User: The target is a PRD domain-containing protein from Fusobacterium: MKELLKDVQTRLKMSDEEFDMYLPDAEHTTKILKEEKIEFLPDFKLVFYAHMISLAKRLKEDIALDCGDDCPEDEVEREAIEVSEKIIIPLAEKYKRDLNRMEIVLAAIQLQLAMEMQKEN

The starting design is a 63-residue minibinder: EEEDEDEDDDEDEREEIIEEIPKLFVFLIQFYVNGDDGDDDDIIIFAYWYIYLFRLFKRAIRK

Predicted complex (target, then binder):
């Protein structure tokens, strides 16, 4: 985990100080993944944590993703949406931001891919 | 003639897509975060390609 998160920090070009602010959010994410028994293949694990750190940064900076008219929530399985909500709702509350459904859907996409790949294995 | 050859080609493409998709997701996230000025266009482009890669990957693993 330490090496993966260091790789994430490097790819996102974050200082140690900024990245340390998001480590609790990564720990929260890991806790929920463990409770839901979700495991990623290594390359997708890097993707998910990079996504979640960038999401935490968007919450801190008050940047809202805009889905326009084409939000594909109906293409994502309900189970993945529910796990995404478990992760993101507390983060939105922590940063005192309104819940953004596009963020829920984008994170749920990665969760669904992980769940589908676990069934293949 | 039957098109059994298409099945073999599809399987090779599937394996290539499965291997490349995580790299594309990481690149997309890196590009957005490292180049983000807070522009509305960047936010919409990020979501669009993220969704596109999801749809591409789902097609690759469907059998």
């Amino acid at each position: 985990m330490k090496e993966l998160l260091k790789d994430v920090q490097t790819r996102l070009k974050m200082s140690d100080e900024e990245f340390d602010m998001y480590l609790p959010d990564a720990e929260h994410t890991t806790k929920i993944l463990k409770e839901e028994k979700i495991e990623f293949l290594p390359d997708f694990k890097l993707v998910f944590y990079a996504h979640m750190i960038s999401l935490a940064k968007r919450l801190k900076e008050d940047i809202a993703l805009d889905c326009g008219d084409d939000c594909p929530e109906d293409e994502v399985e309900r189970e993945a949406i529910e796990v995404s909500e478990k992760i993101i709702i507390p983060l939105a509350e922590k940063y005192k931001r309104d819940l953004n459904r596009m963020e829920i859907v984008l994170a749920a996409i990665q969760l669904q891919l992980a769940m589908e790949m676990q069934k293949e294995n | 003639e039957e098109e059994d050859e298409d099945e073999d080609d599809d399987e090779d493409e599937r394996e290539e897509i499965i291997e490349e998709i995580p790299k594309l997701f990481v690149f997309l996230i890196q590009f957005y975060v490292n180049g983000d000025d807070g522009d509305d266009d960047d936010i919409i482009i990020f979501a669009y390609w993220y969704i596109y890669l999801f749809r591409l990957f789902k097609r690759a693993i469907r059998k």

Where does it sit?

Expert: The binder's first helix lies along target Arg11, Leu12, Phe44, Val47 and His51. Its second covers target Leu65, Glu75 and a largely hydrophobic stretch from Leu106 to Met117. All structures and binding effects here are computed from modelled interfaces, not measured. Each design is compared with the reference, the best so far, and replacements always name binder residues.

User: Phe46, in the second helix, rests on target Leu65. What is the predicted verdict on F46Y?

Expert: Detrimental. The design has no reliable pose. Tyrosine adds only a hydroxyl, which may be hard to accommodate against a hydrophobic partner.

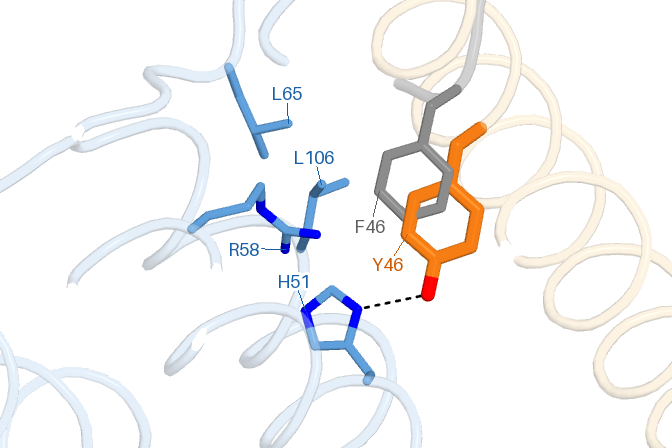
F46Y near target His51, Arg58, Leu65 and Leu106, with the old side chain gray, the new one orange and target residues blue. Dashes in these pictures mark polar contacts in a single prediction; the text counts only contacts that most of the models share.

User: Arg55, in the same helix, forms a salt bridge with target Glu75. Any predicted binding benefit from R55H?

Expert: No benefit, no harm. Histidine touches and hydrogen-bonds to Glu75, which plausibly substitutes for the bridge. The reference keeps arginine.

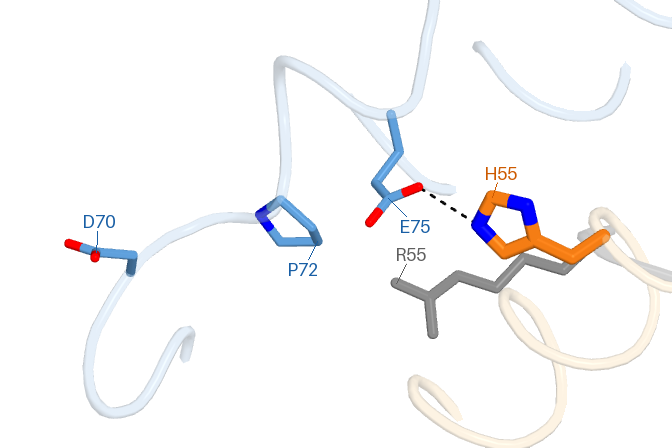
R55H with target Asp70, Pro72 and Glu75.

User: Val26, in the first helix, contacts target Arg11, Leu46 and Val47. Is V26L predicted to bind more strongly than the reference?

Expert: Yes, stronger, and it becomes the reference. Leucine keeps Arg11 and Leu46 but loses Val47, so its own contacts don't explain the gain. The binder may settle better overall, since its Tyr32 now reaches target Arg58 and its Phe54 reaches target Glu75.

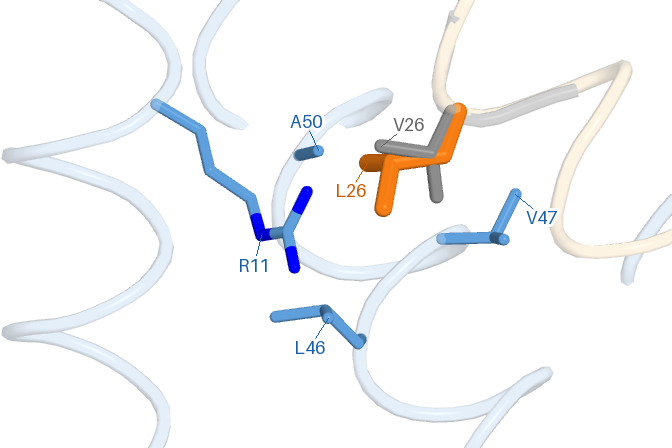
V26L with target Arg11, Leu46, Val47 and Ala50.

User: Glu20 has no lasting target contact, and Gln30 hydrogen-bonds to target Arg11. Tyr50, in the second helix, hydrogen-bonds to target His51 and Gln110 and lies against Leu106 and Ile109. Does E20Q+Q30V+Y50Q leave predicted affinity intact?

Expert: No, it drops. Gln20 stays unengaged, Val30 touches Arg11 without bonding, and Gln50 keeps only Leu106. The lost hydrogen bonds and ring packing are likely causes, though their shares can't be separated.

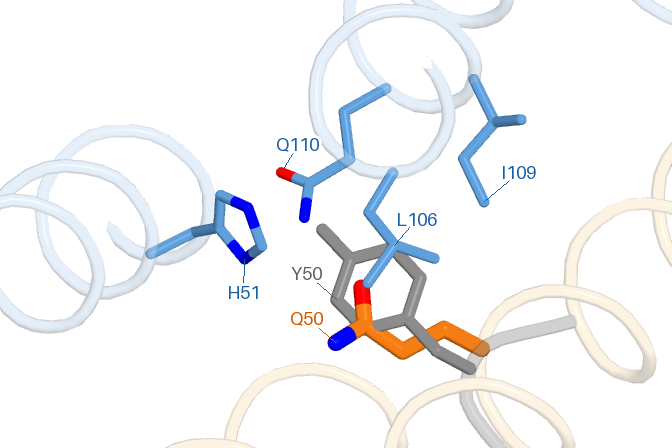
Y50Q with target His51, Leu106, Ile109 and Gln110.

User: In the first helix, Arg14 pairs with target Glu120, and Pro22 sits on target Asp43 and Phe44. Tyr50 bonds to target His51 and Gln110. True or false: R14L+P22L+Y50P costs predicted binding.

Expert: True, and the pose moves. Leu14 has no steady partner, Leu22 meets target Phe44 and Val47, and Pro50 retains some packing but no hydrogen bonds. Proline may also distort the helix, but no single replacement can be blamed.

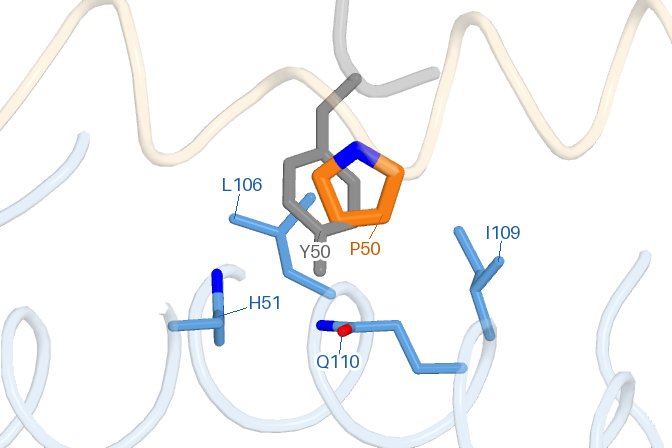
Y50P with target His51, Leu106, Ile109 and Gln110.

User: Pro22 contacts target Asp43 and Phe44. Late in the second helix, Phe57 covers target Leu113 and Met117, and Lys58 pairs with target Glu75. Predicted verdict on P22L+F57K+K58N?

Expert: Strongly detrimental, with no dependable pose. Putting a charge on a hydrophobic patch while removing a salt bridge could account for it, and Leu22 may contribute.

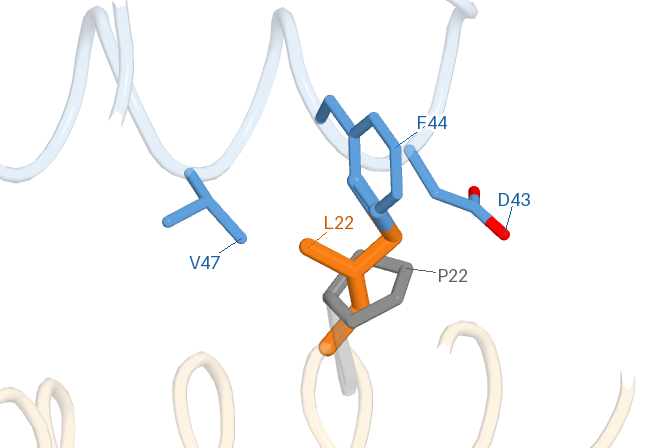
P22L with target Asp43, Phe44 and Val47.

User: Glu1, at the binder's tip, has no steady partner, and Ala47, in the second helix, grazes target Asp66. Any predicted benefit from E1S+A47G?

Expert: Yes, a predicted benefit, and both enter the reference. Ser1 stays free and Gly47 only brushes target Met102, which explains little. Elsewhere, binder Ile18 gains target Met117 and binder Phe57 gains target Glu116, suggesting a small adjustment in fit.

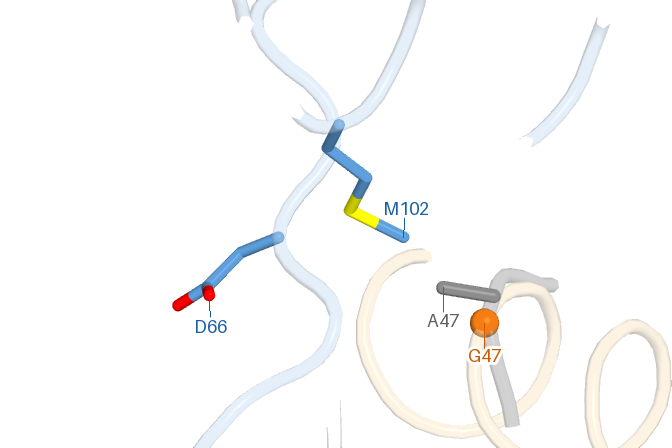
A47G with target Asp66 and Met102.

User: Gln30 bonds to target Arg11, while Phe57 spans target Leu113, Glu116 and Met117. Is Q30E+F57V predicted to be stronger than the reference?

Expert: No, weaker. Glu30 forms a salt bridge with Arg11, but Val57 reaches only Leu113, and binder Lys58 loses its bridge to target Glu75. The ring's lost coverage may outweigh the new pairing, though neither replacement is isolated.

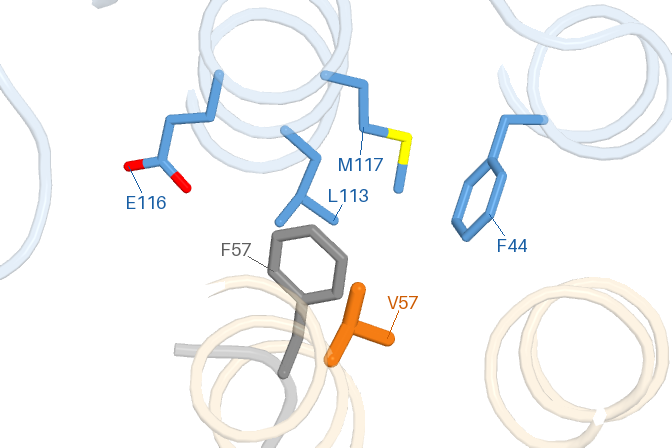
F57V with target Phe44, Leu113, Glu116 and Met117.

User: Phe54, in the second helix, nestles among target Glu75, Val76, Ile109, Gln112 and Leu113. Does F54Y leave predicted affinity intact?

Expert: No, it drops. Tyrosine hydrogen-bonds to the Glu75 backbone, but its packing shrinks to Ile109 and Leu113. Satisfying the hydroxyl probably pulls the ring out of a snug fit.

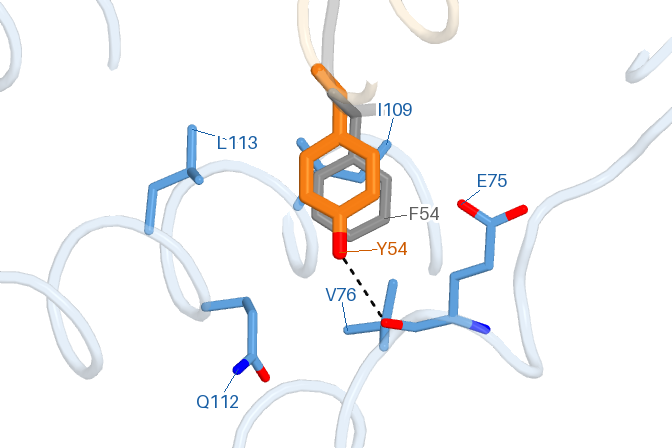
F54Y with target Glu75, Val76, Ile109, Gln112 and Leu113.

User: Leu26 lies against target Arg11 and Leu46, and Arg55 forms salt bridges with target Asp70 and Glu75 in this reference. True or false: L26Q+R55M costs predicted binding.

Expert: True, a great deal, and no convincing pose emerges. Glutamine brings polarity to a hydrophobic contact, while methionine offers the acidic residues no polar partner. Either or both could be responsible.

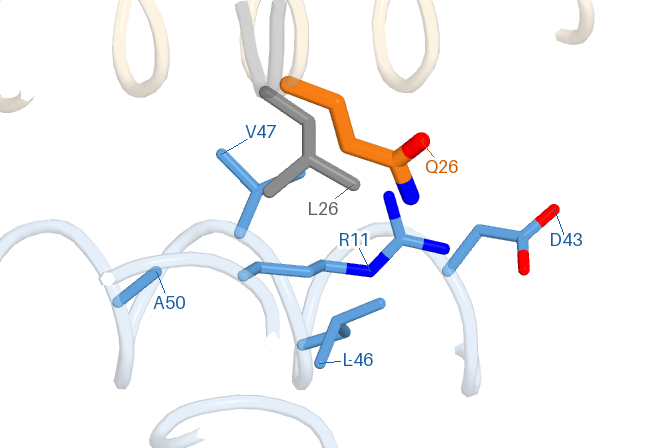
L26Q with target Arg11, Asp43, Leu46, Val47 and Ala50.

User: Gln30 still bonds to target Arg11, and Tyr50 to target His51 and Gln110. Predicted verdict on Q30V+Y50Q?

Expert: Strongly detrimental. Val30 merely touches Arg11, Gln50 keeps only target Leu106, and binder Asn34 loses its bond to the Arg11 backbone. Both helices seem to lose anchoring. The reference has changed since the design containing E20Q, so the steeper fall can't be attributed to omitting that replacement.

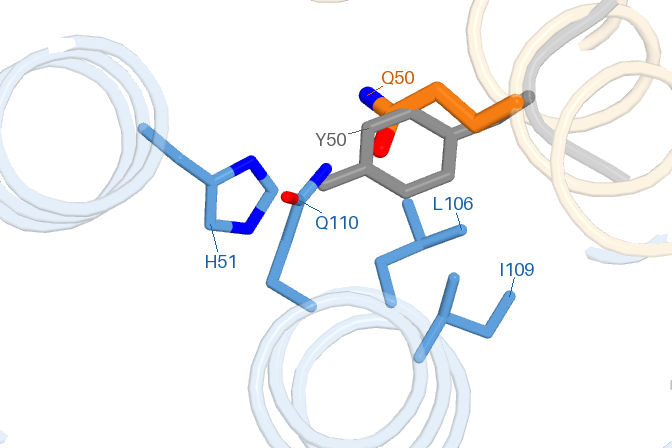
Y50Q with target His51, Leu106, Ile109 and Gln110.

User: Leu26 contacts target Arg11 and Leu46, nearby Ile29 sits on target Ala50 and His51, and Phe57 covers target Leu113, Glu116 and Met117. Any predicted benefit from L26F+I29D+F57M?

Expert: None. It's a serious liability, leaving no trustworthy pose. Burying aspartate could be costly, as could adding bulk at 26 or losing the ring at 57.

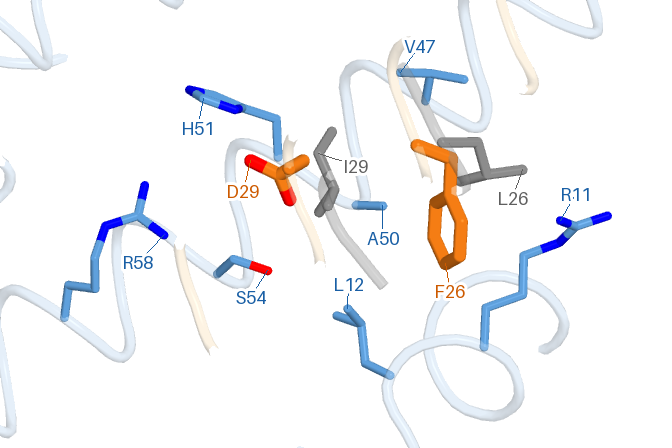
L26F and I29D with target Arg11, Val47, Ala50 and His51.

User: Is L26F alone, replacing the leucine against target Arg11 and Leu46, predicted to be stronger than the reference?

Expert: No, much weaker. The ring adds target Val47 and Ala50, but binder Gln30 trades its bond to the Arg11 side chain for a backbone bond. Binder Ile18 and Phe25 also lose target Met117 and Leu113, respectively. Phenylalanine probably wedges the helix out of place despite touching more.

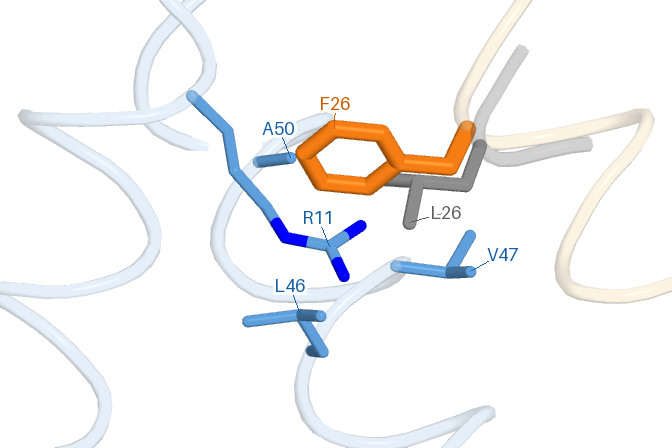
L26F with target Arg11, Leu46, Val47 and Ala50.

User: In the first helix, Ile29 contacts target Ala50 and His51, and Val33 contacts target Leu12 and Ser54. Gly47 brushes target Met102. Does I29G+V33A+G47P leave predicted affinity intact?

Expert: No, it drops sharply, and the pose becomes uncertain. The smaller side chains presumably strip packing from the first helix, while proline may disrupt the second.

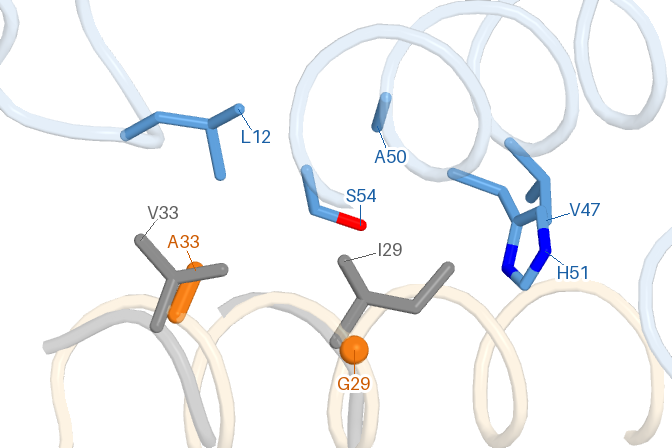
I29G and V33A, laid onto the earlier design's pose, with target Leu12, Ala50, His51 and Ser54.

User: Phe25, in the first helix, spans target Val47 and Leu113, and Arg55 pairs with target Asp70 and Glu75. True or false: F25L+R55L costs predicted binding.

Expert: True, and the loss is large. The binder shifts, with Leu25 meeting target Val47 and Gln110, and Leu55 landing on target Gln112, Leu113 and Glu116. Binder Gln30 and Asn34 lose their bonds to target Arg11. The ring and the salt bridges may together keep the helices aligned.

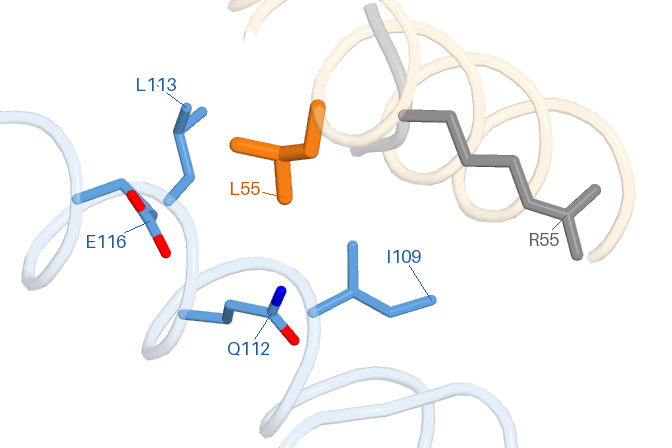
R55L, with the old binder laid onto the new pose, near target Ile109, Gln112, Leu113 and Glu116.

User: Pro22 rests on target Asp43 and Phe44, and Gln30 bonds to target Arg11. Predicted verdict on P22A+Q30V?

Expert: Detrimental. Ala22 keeps proline's partners, but Val30 cannot form the hydrogen bond, and binder Glu19 comes close to the like-charged target Asp43. Both effects may hurt, and alanine's part remains unclear.

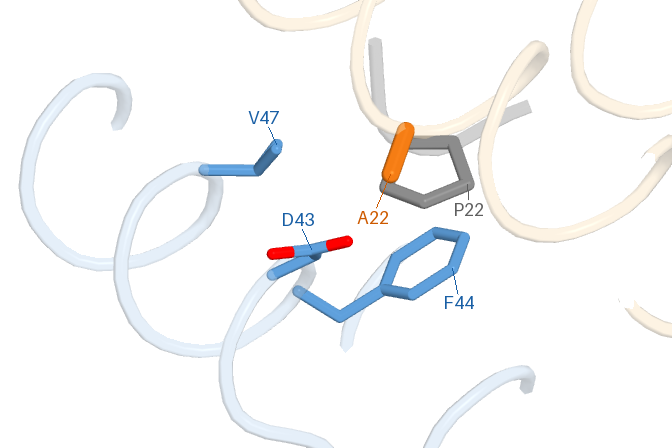
P22A with target Asp43, Phe44 and Val47.

User: Near opposite ends of the second helix, Ile43 touches target Leu65 and Asp66, and Ile61 touches target Glu120. Any predicted benefit from I43Q+I61M?

Expert: Yes, a predicted benefit, making this the reference. Gln43 lies against target Ile63 and Leu65, while Met61 keeps Glu120 and adds target Glu116 and Met117. Glutamine may suit the loop's exposed backbone, and flexible methionine reaches further, but the credit belongs to the pair.

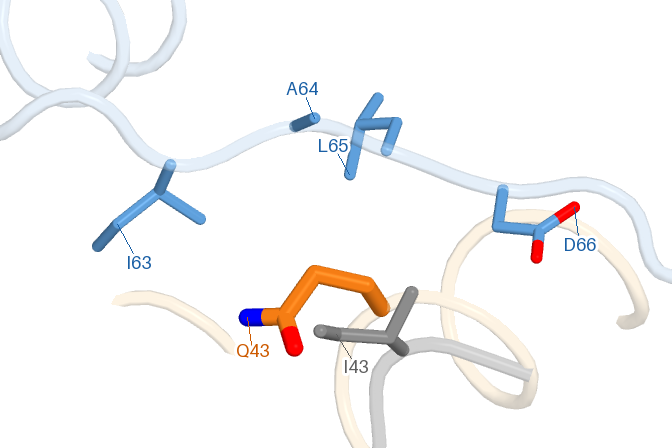
I43Q with target Ile63, Ala64, Leu65 and Asp66.

User: Val33 contacts target Leu12 and Ser54, Gly38 in the connecting loop has no steady partner, and Gly47 brushes target Met102. Is V33H+G38K+G47I predicted to be stronger than the reference?

Expert: Yes, stronger, and all three are kept. His33 retains valine's contacts, adds target Lys57, and hydrogen-bonds to Ser54 and the Leu12 backbone. Ile47 settles against Met102, while Lys38 stays unengaged. The added bonds and hydrophobic packing plausibly help, though no replacement is isolated.

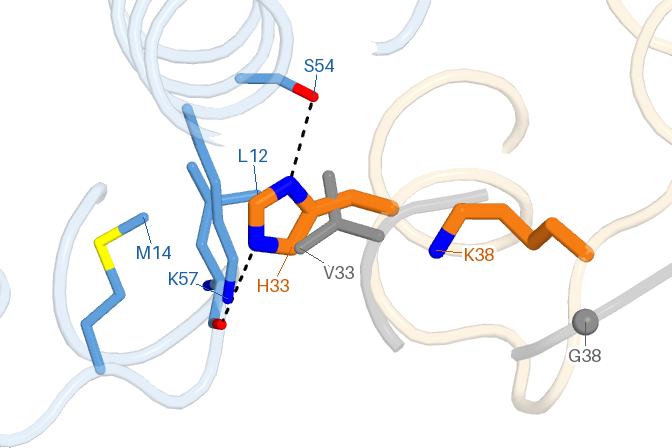
V33H and G38K with target Leu12, Met14, Ser54 and Lys57.

User: Which design is best overall?

Expert: That last one, carrying E1S+V26L+V33H+G38K+I43Q+A47I+I61M relative to the start. It has a confidently modelled interface and is predicted to bind far better than the starting design.

Its sequence is: SEEDEDEDDDEDEREEIIEEIPKLFLFLIQFYHNGDDKDDDDQIIFIYWYIYLFRLFKRAMRK

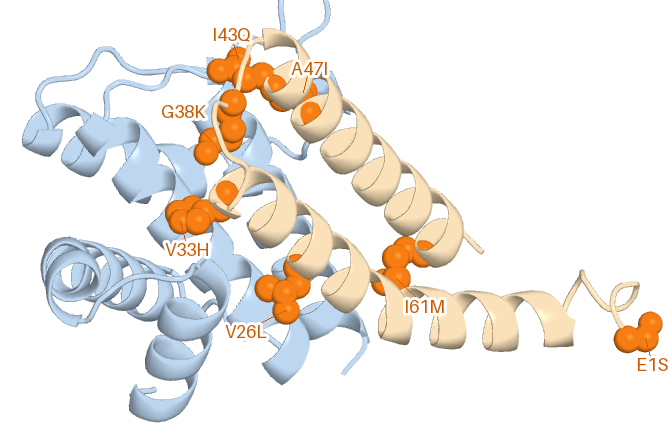
The final complex, with the target pale blue, the binder pale orange and side chains that differ from the start as orange spheres.

User: What does this target want from a binder?

Expert: The predictions favor a closely fitted hydrophobic face with well-placed hydrogen bonds. Single replacements give the clearest evidence: leucine at binder position 26 beats valine and phenylalanine, and phenylalanine beats tyrosine at 46 and 54, against target Leu65 and the Ile109 and Leu113 patch. At 55, arginine or histidine suits target Glu75.

Combined replacements give less certain support for keeping binder Phe25, Ile29 and Phe57 as hydrophobic packing, Gln30 bonded to target Arg11, and Tyr50 bonded to target His51 and Gln110. The best design also uses histidine at 33 for target Leu12 and Ser54, glutamine at 43 for the backbone of target Ala64 and Asp66, isoleucine at 47 for target Met102, and methionine at 61 for target Met117.

The predictions argue against extra bulk at 26 and hydroxyls at 46 or 54. More tentatively, they disfavor charges on hydrophobic contacts, new prolines within the second helix, and nonpolar side chains at 30 or 55.